A nanobody against the streptococcal YopX family protein

A tryptophan in a loop is the most distinctive residue of this site on the YopX family protein from Streptococcus. Around it lie a phenylalanine, a tyrosine, helical isoleucines and several charged side chains. The binder is a 121-residue nanobody. Every structure and every statement about binding here is computed, not measured.

Target sequence: MTIPKFRAWFKQGSKMVNVATIDFLEKEVKSHANVMYSFDEIELMQSTGLVDENGKEVFEGDIVKLFDKDLYVVEWSSQEASYKLIPVDKQWSDCYFSNYENITKIIEVIGNVWENQELVEED

Starting nanobody: QVQLQESGGGLEQPGGSLRLSCATSGVSFSIFFMGWYRQAPGKQRELVATFFNNGKTDYADFVEGRFTISRDNAKNTVYLQMNGLRPEDTAVYYCHATIRDYVLRSLVRYWGQGTQVTVSS

Numbering runs sequentially along each chain, without an antibody scheme. Swaps always refer to the binder, and each step is compared with the parent, the best design up to that point. At the outset, the binder's CDR1 and CDR2 face target F67, K105 and I106, while CDR3 stretches from target D70 and W92 to Y100 and E101.

Step 1 makes N53E in CDR2 and T98L in CDR3, and the variant is predicted to bind more strongly than the parent. Position 53 still rests against target F67, and position 98 against target Y100. Leucine plausibly suits that aromatic ring better than the smaller, polar threonine, but neither swap is tested alone. Binder R105 loses a hydrogen bond to target S93. Both swaps carry forward.

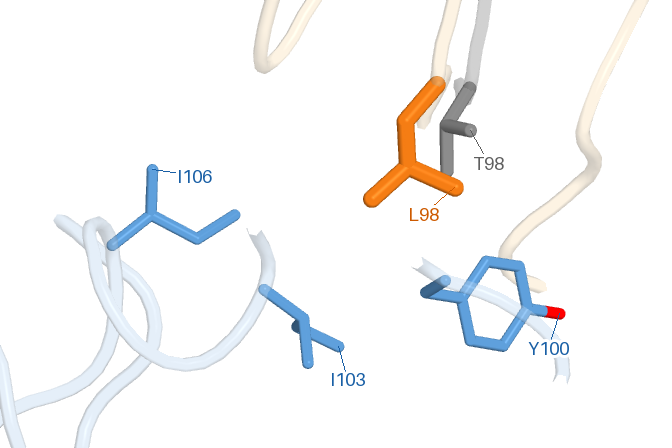
T98L beside target Y100, I103 and I106, with the old side chain gray, the new one orange and target residues blue. Dashes in these pictures mark polar contacts in a single prediction; the text goes by what most predictions agree on, which may be fewer bonds.

Step 2 introduces F32R in CDR1 with D101H, Y102S and V108T in CDR3, and the predicted verdict is impairment. In the parent, binder F32 lies against target L66 and F67, and binder Y102 against W92; the other two positions only graze the target. Removing two aromatic rings may be costly, but the variant cannot be placed reliably, so the cause stays open. The parent stands.

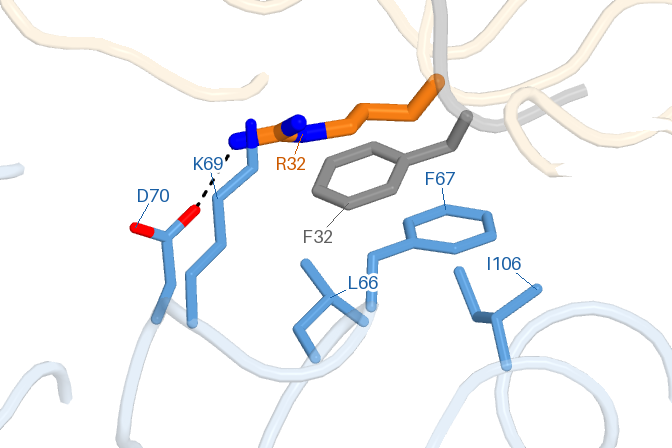
F32R near target L66, F67, K69, D70 and I106.

With R109Q in CDR3, step 3 likely ranks above the parent as a binder. Arginine touches target Y100 and hydrogen-bonds to the backbone of N99. Glutamine does both and also bonds to the backbone of E101, suggesting that a shorter, neutral amide fits this loop better. Binder H96 and W111 now meet target E101, and binder L107 reaches L66, although binder Y37 gives up its hydrogen bond to E101. The swap is kept.

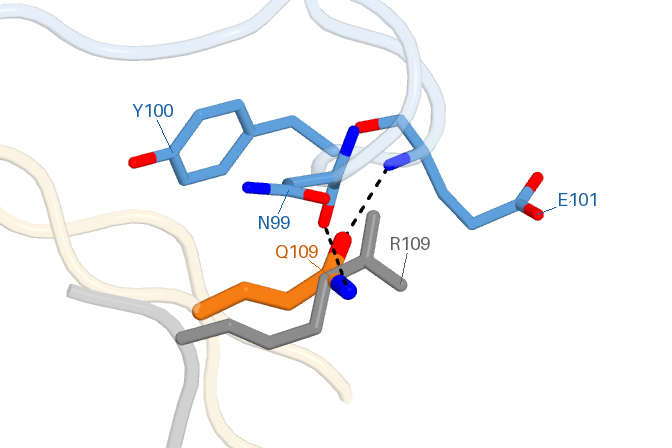
R109Q with target N99, Y100 and E101.

Step 4 pairs F33V in CDR1 with S106Q in CDR3, and computed binding is weaker than the parent's. Binder F33 covers target N102 and I106; valine keeps I106 but trades N102 for F67, and neighboring binder F32 leaves L66 and I106. Position 106 only brushes target W92 and S93 either way, so the smaller residue at 33 is the likelier cause. Neither swap is retained.

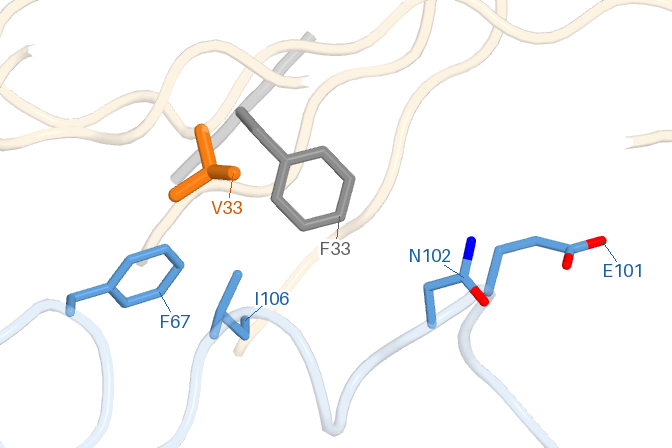
F33V among target F67, E101, N102 and I106.

For step 5, F52R in CDR2 joins Y102W, S106R and L107Y in CDR3, and the expected effect is a loss of binding. Arginine at 52 forms salt bridges with target E53 and D68 but abandons the phenylalanine's contacts with F67, K105 and I106. Tryptophan at 102 largely loses target W92, and position 106 stays peripheral. Tyrosine at 107 spreads to target F67, Y72 and W92 and hydrogen-bonds to D70. The new contacts apparently do not repay the lost packing, and the set is dropped.

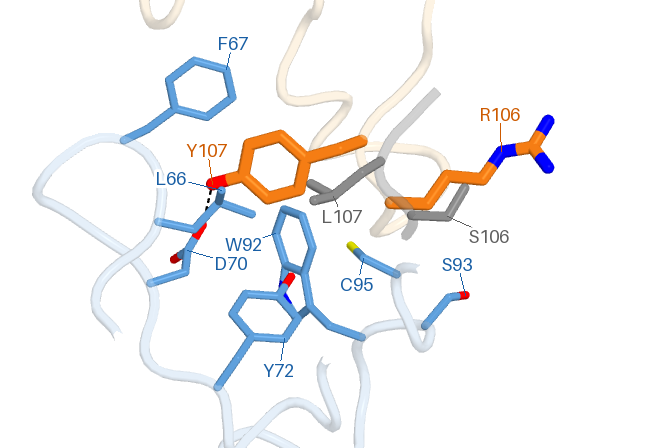
L107Y and S106R with target L66, F67, D70, Y72, W92, S93 and C95.

With N54L in CDR2 and R100D in CDR3, step 6 is predicted to rank far below the parent. Binder N54 lies against target F67, while binder R100 leans on W92 and forms a salt bridge with D70, despite the nearby positive charge of K69. Aspartate would bring a negative charge toward D70 and offer W92 little surface. That is a plausible cause, though the variant has no dependable placement and N54L may contribute. Both are discarded.

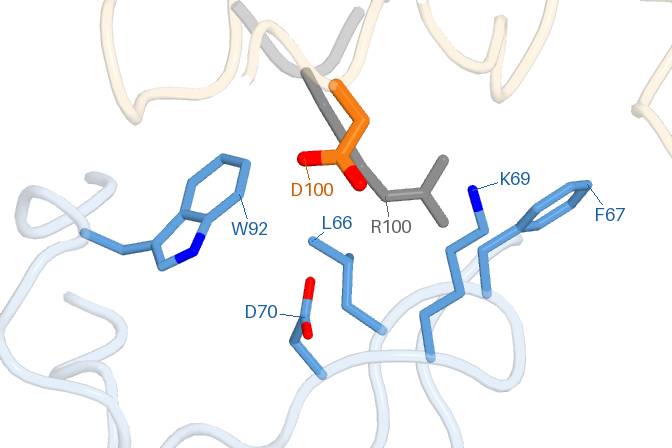
R100D near target L66, F67, K69, D70 and W92.

Step 7 tests F33S and Y102F, and the modelled variant binds less strongly than the parent. Phenylalanine at 102 preserves the tyrosine's contact with target W92. Serine at 33, however, no longer holds target N102 or I106, and binder T50 loses its hydrogen bond to N102. The missing ring at 33 is the more natural explanation. The parent stays.

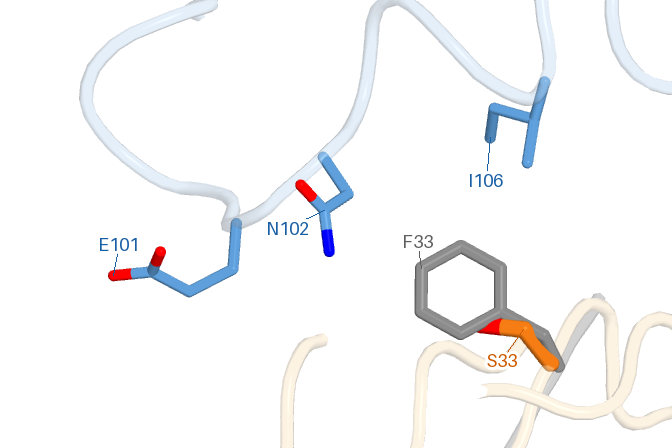
F33S with target E101, N102 and I106.

Step 8 brings in S30E, F32P, D58E and V108E, and the prediction is improved binding. Position 30 stays clear of the target, 58 in CDR2 keeps its salt bridge with target K105, and 108 still skims Y100. Proline at 32 gives up the phenylalanine's hold on target L66 and I106, and binder F52 leaves F67 and I106. In exchange, binder F33 gains F67 and K105, and binder Y37 hydrogen-bonds to N102. Proline may reshape CDR1 helpfully, but no single swap can be credited. All four carry forward.

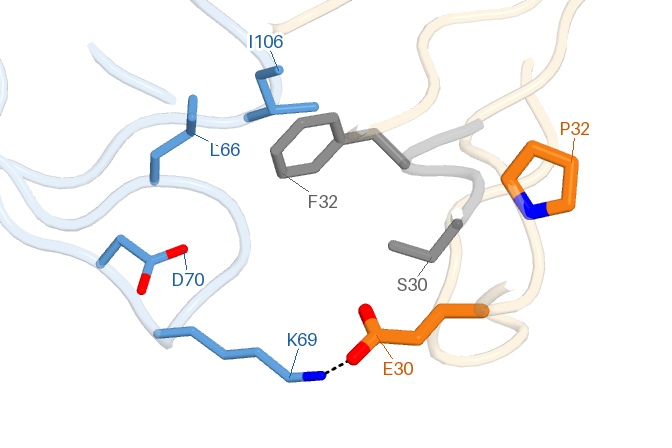
F32P and S30E near target L66, K69, D70 and I106.

With E108D alone, step 9 likely falls below the parent as a binder. The charge is unchanged, and the shorter side chain loses only a glancing touch on target Y100. The contacts do not really explain this result. Glutamate stays.

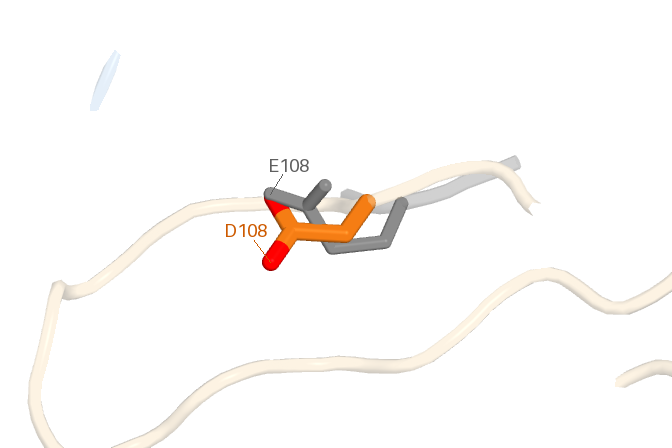
E108D, with no target residue close enough to be drawn.

Step 10 makes Q109E, and predicted binding is about as strong as the parent's. Glutamate keeps the contact with target Y100 and the hydrogen bond to the E101 backbone, losing the one to N99. Size and shape thus seem to matter more here than neutrality. With no gain, glutamine remains.

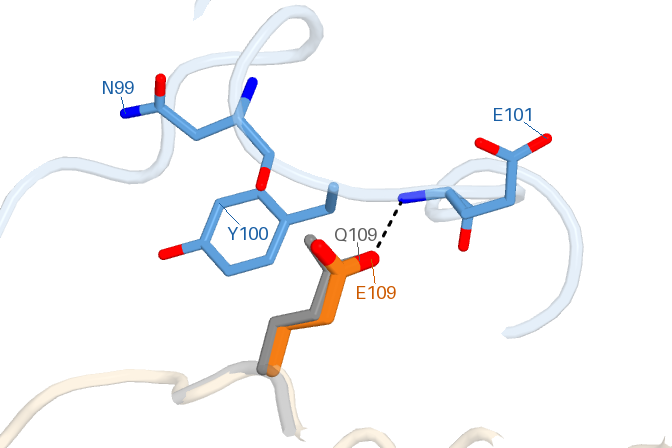
Q109E with target N99, Y100 and E101.

Step 11 combines F33Y, F52W, D101Y and L107I, and the computed verdict is impairment. Tyrosine at 33 keeps target K105 and I106 but loses F67, as does binder E53. Tryptophan at 52 adds a hydrogen bond to the target K105 backbone, and position 101 remains at the fringe of W92. Isoleucine at 107 picks up target L66 but loses I103 and I106, perhaps because its earlier branching limits its reach. Thinner hydrophobic coverage could explain the outcome, and none of the swaps is kept.

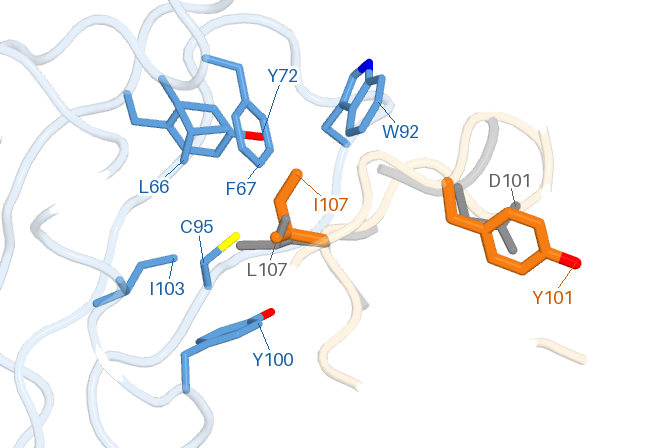
L107I and D101Y with target L66, F67, Y72, W92, C95, Y100 and I103.

With F33I and D101F, step 12 is expected to rank far below the parent. Isoleucine at 33 keeps target F67 and I106 but releases K105, which also loses binder F52 and its salt bridge with binder E58. The salt bridge from binder R45 to target E101 goes too, while binder F52 and K56 turn toward target E53. Position 101 still hardly meets W92. Losing the grip on K105 may be the main cost, and the pair is set aside.

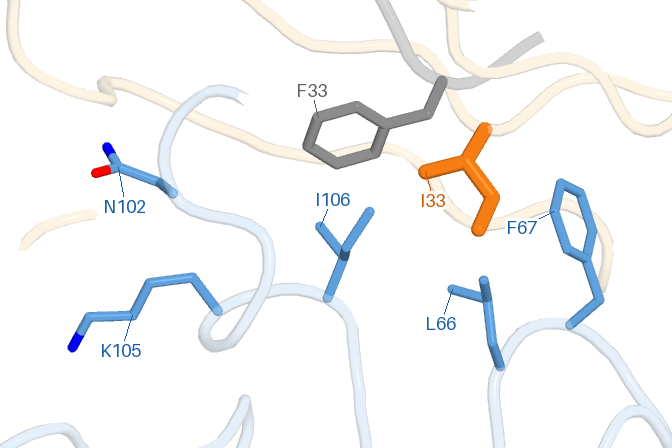
F33I among target L66, F67, N102, K105 and I106.

Step 13 tries E30D and S106A, and the variant is predicted to bind more weakly than the parent. Aspartate at 30 comes just within reach of target K69, and alanine at 106 grazes W92 and S93 as serine does. Binder E53 slips off target F67 and binder R100 off K69, so the effect may be indirect. The parent is unchanged.

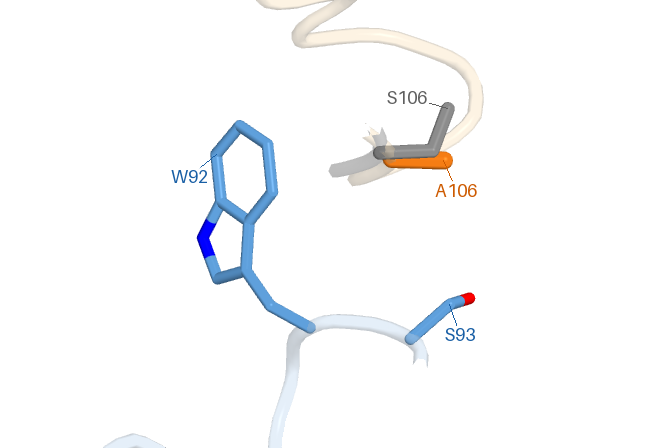
S106A beside target W92 and S93.

Step 14 introduces R100Y and R105N in CDR3, and the predicted impairment is large. In the parent, both arginines lie against target W92. Binder R100 also touches F67 and K69 and pairs with D70, while binder R105 hydrogen-bonds to Q91 and, through the backbone, to S93. Arginine offers both a long surface for an aromatic ring and a charged tip, a combination neither replacement has. The variant's placement is too uncertain to confirm this reading, and both arginines stay.

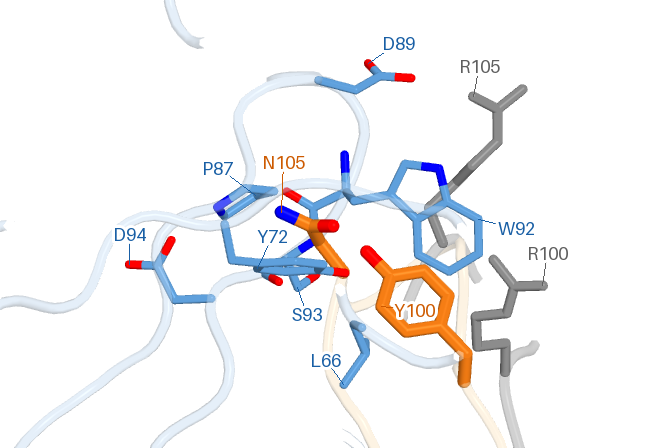
R100Y and R105N near target L66, Y72, W92 and S93, with the variant laid onto the parent's pose.

With Q109R, which restores the starting residue, step 15 likely ranks far below the parent. Arginine bonds to the backbone of target N99 but loses Y100 and the E101 backbone. Farther away, binder F33 leaves target K105, binder E53 leaves F67 and binder R100 leaves K69. Together with steps 3 and 10, this suggests that arginine is too long for the spot. Glutamine is retained.

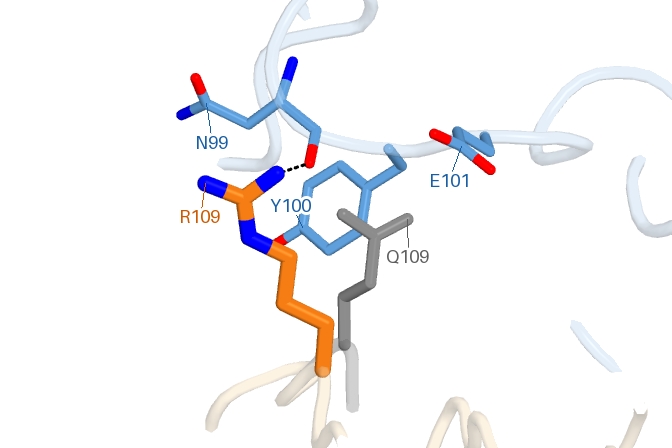
Q109R with target N99, Y100 and E101.

Step 16 makes E30Q, Y102L and E108A, and computed binding is stronger than the parent's. Leucine at 102 takes over the contact with target W92, so an aromatic ring appears unnecessary there. Neither 30 nor 108 holds the target afterward. Binder R100 is no longer crowded by the positive charge of target K69, which may help, though binder R105 loses a hydrogen bond to S93. The three swaps carry forward together, with their shares of the gain unknown.

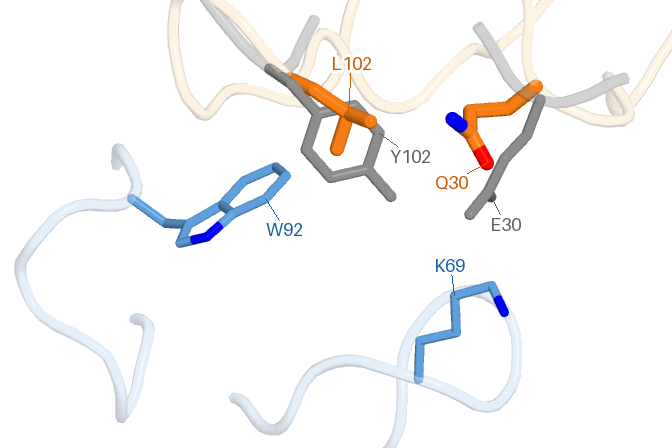
Y102L and E30Q with target K69 and W92.

Step 17 applies I99V, S106A, L107I and Q109E, all in CDR3, and binding is expected to suffer. Positions 99 and 106 remain marginal. Isoleucine at 107 again trades target I103 and I106 for L66, and glutamate at 109 again drops the bond to N99. Binder F33 loses target F67 and N102, and binder R100 moves back near the charge of K69. Since Q109E alone makes little difference in step 10, L107I is a reasonable suspect. The set is dropped.

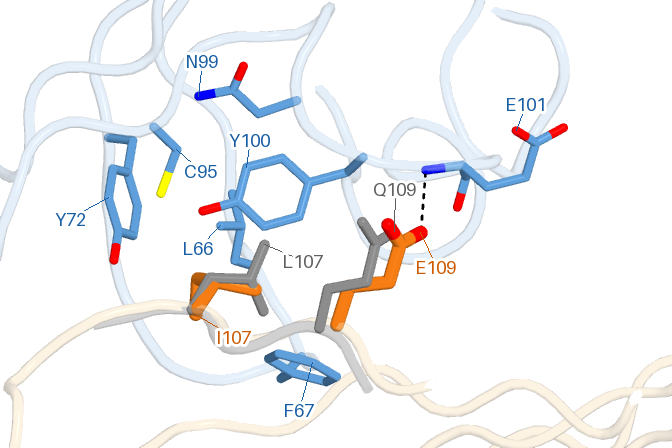
L107I and Q109E with target L66, F67, Y72, C95, N99, Y100 and E101.

With Q30E and F33L, step 18 likely ranks alongside the parent. Leucine at 33 keeps target N102 and I106 but loses F67 and K105. Glutamate at 30 now reaches target F67 and forms a salt bridge with K69. Binder P32 and F52 move onto target I106 as binder L98 and L107 leave it. Gains and losses seem to cancel, and the parent stays.

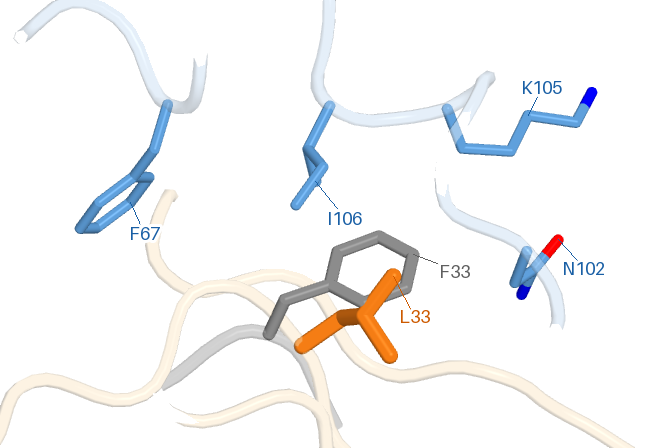
F33L among target F67, N102, K105 and I106.

The best design overall comes from step 16 and carries S30Q, F32P, N53E, D58E, T98L, Y102L, V108A and R109Q. It is predicted to bind far better than the start, with moderate confidence in the modelled interface.

Final nanobody: QVQLQESGGGLEQPGGSLRLSCATSGVSFQIPFMGWYRQAPGKQRELVATFFENGKTEYADFVEGRFTISRDNAKNTVYLQMNGLRPEDTAVYYCHALIRDLVLRSLAQYWGQGTQVTVSS

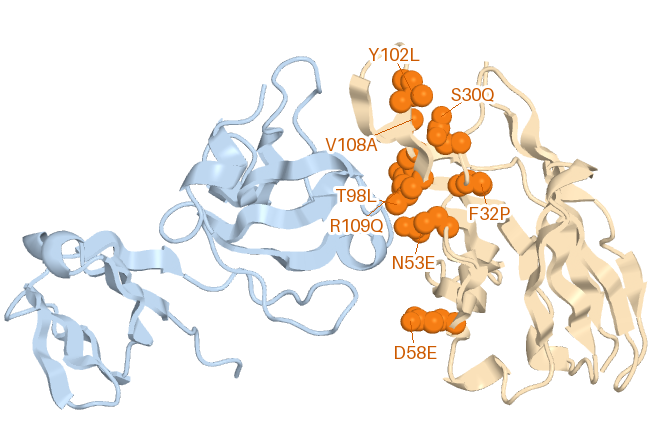
The final complex, with the target pale blue, the binder pale orange and side chains that differ from the start as orange spheres.

The predictions favor a binder that covers the target's hydrophobic surface and pairs with the charges at its edges. In CDR3, that means arginine at 100 for target D70 and W92, arginine at 105 for Q91 and W92, and a hydrophobic side chain such as leucine at 102 for W92. Leucines at 98 and 107 cover target Y100 and I106, with the latter also reaching F67, C95 and I103. The clearest preference is at 109, where glutamine or glutamate can bond to the target's E101 backbone. Outside CDR3, the models favor phenylalanine at 33 over target F67, N102, K105 and I106, phenylalanine at 52 and an acid at 58 for K105, and framework R45 for E101.

The predictions argue against arginine at 109 and aspartate at 108. They also discourage replacing arginines 100 and 105, putting isoleucine at 107, or putting serine, valine or isoleucine at 33, though those cautions all rest on combined swaps.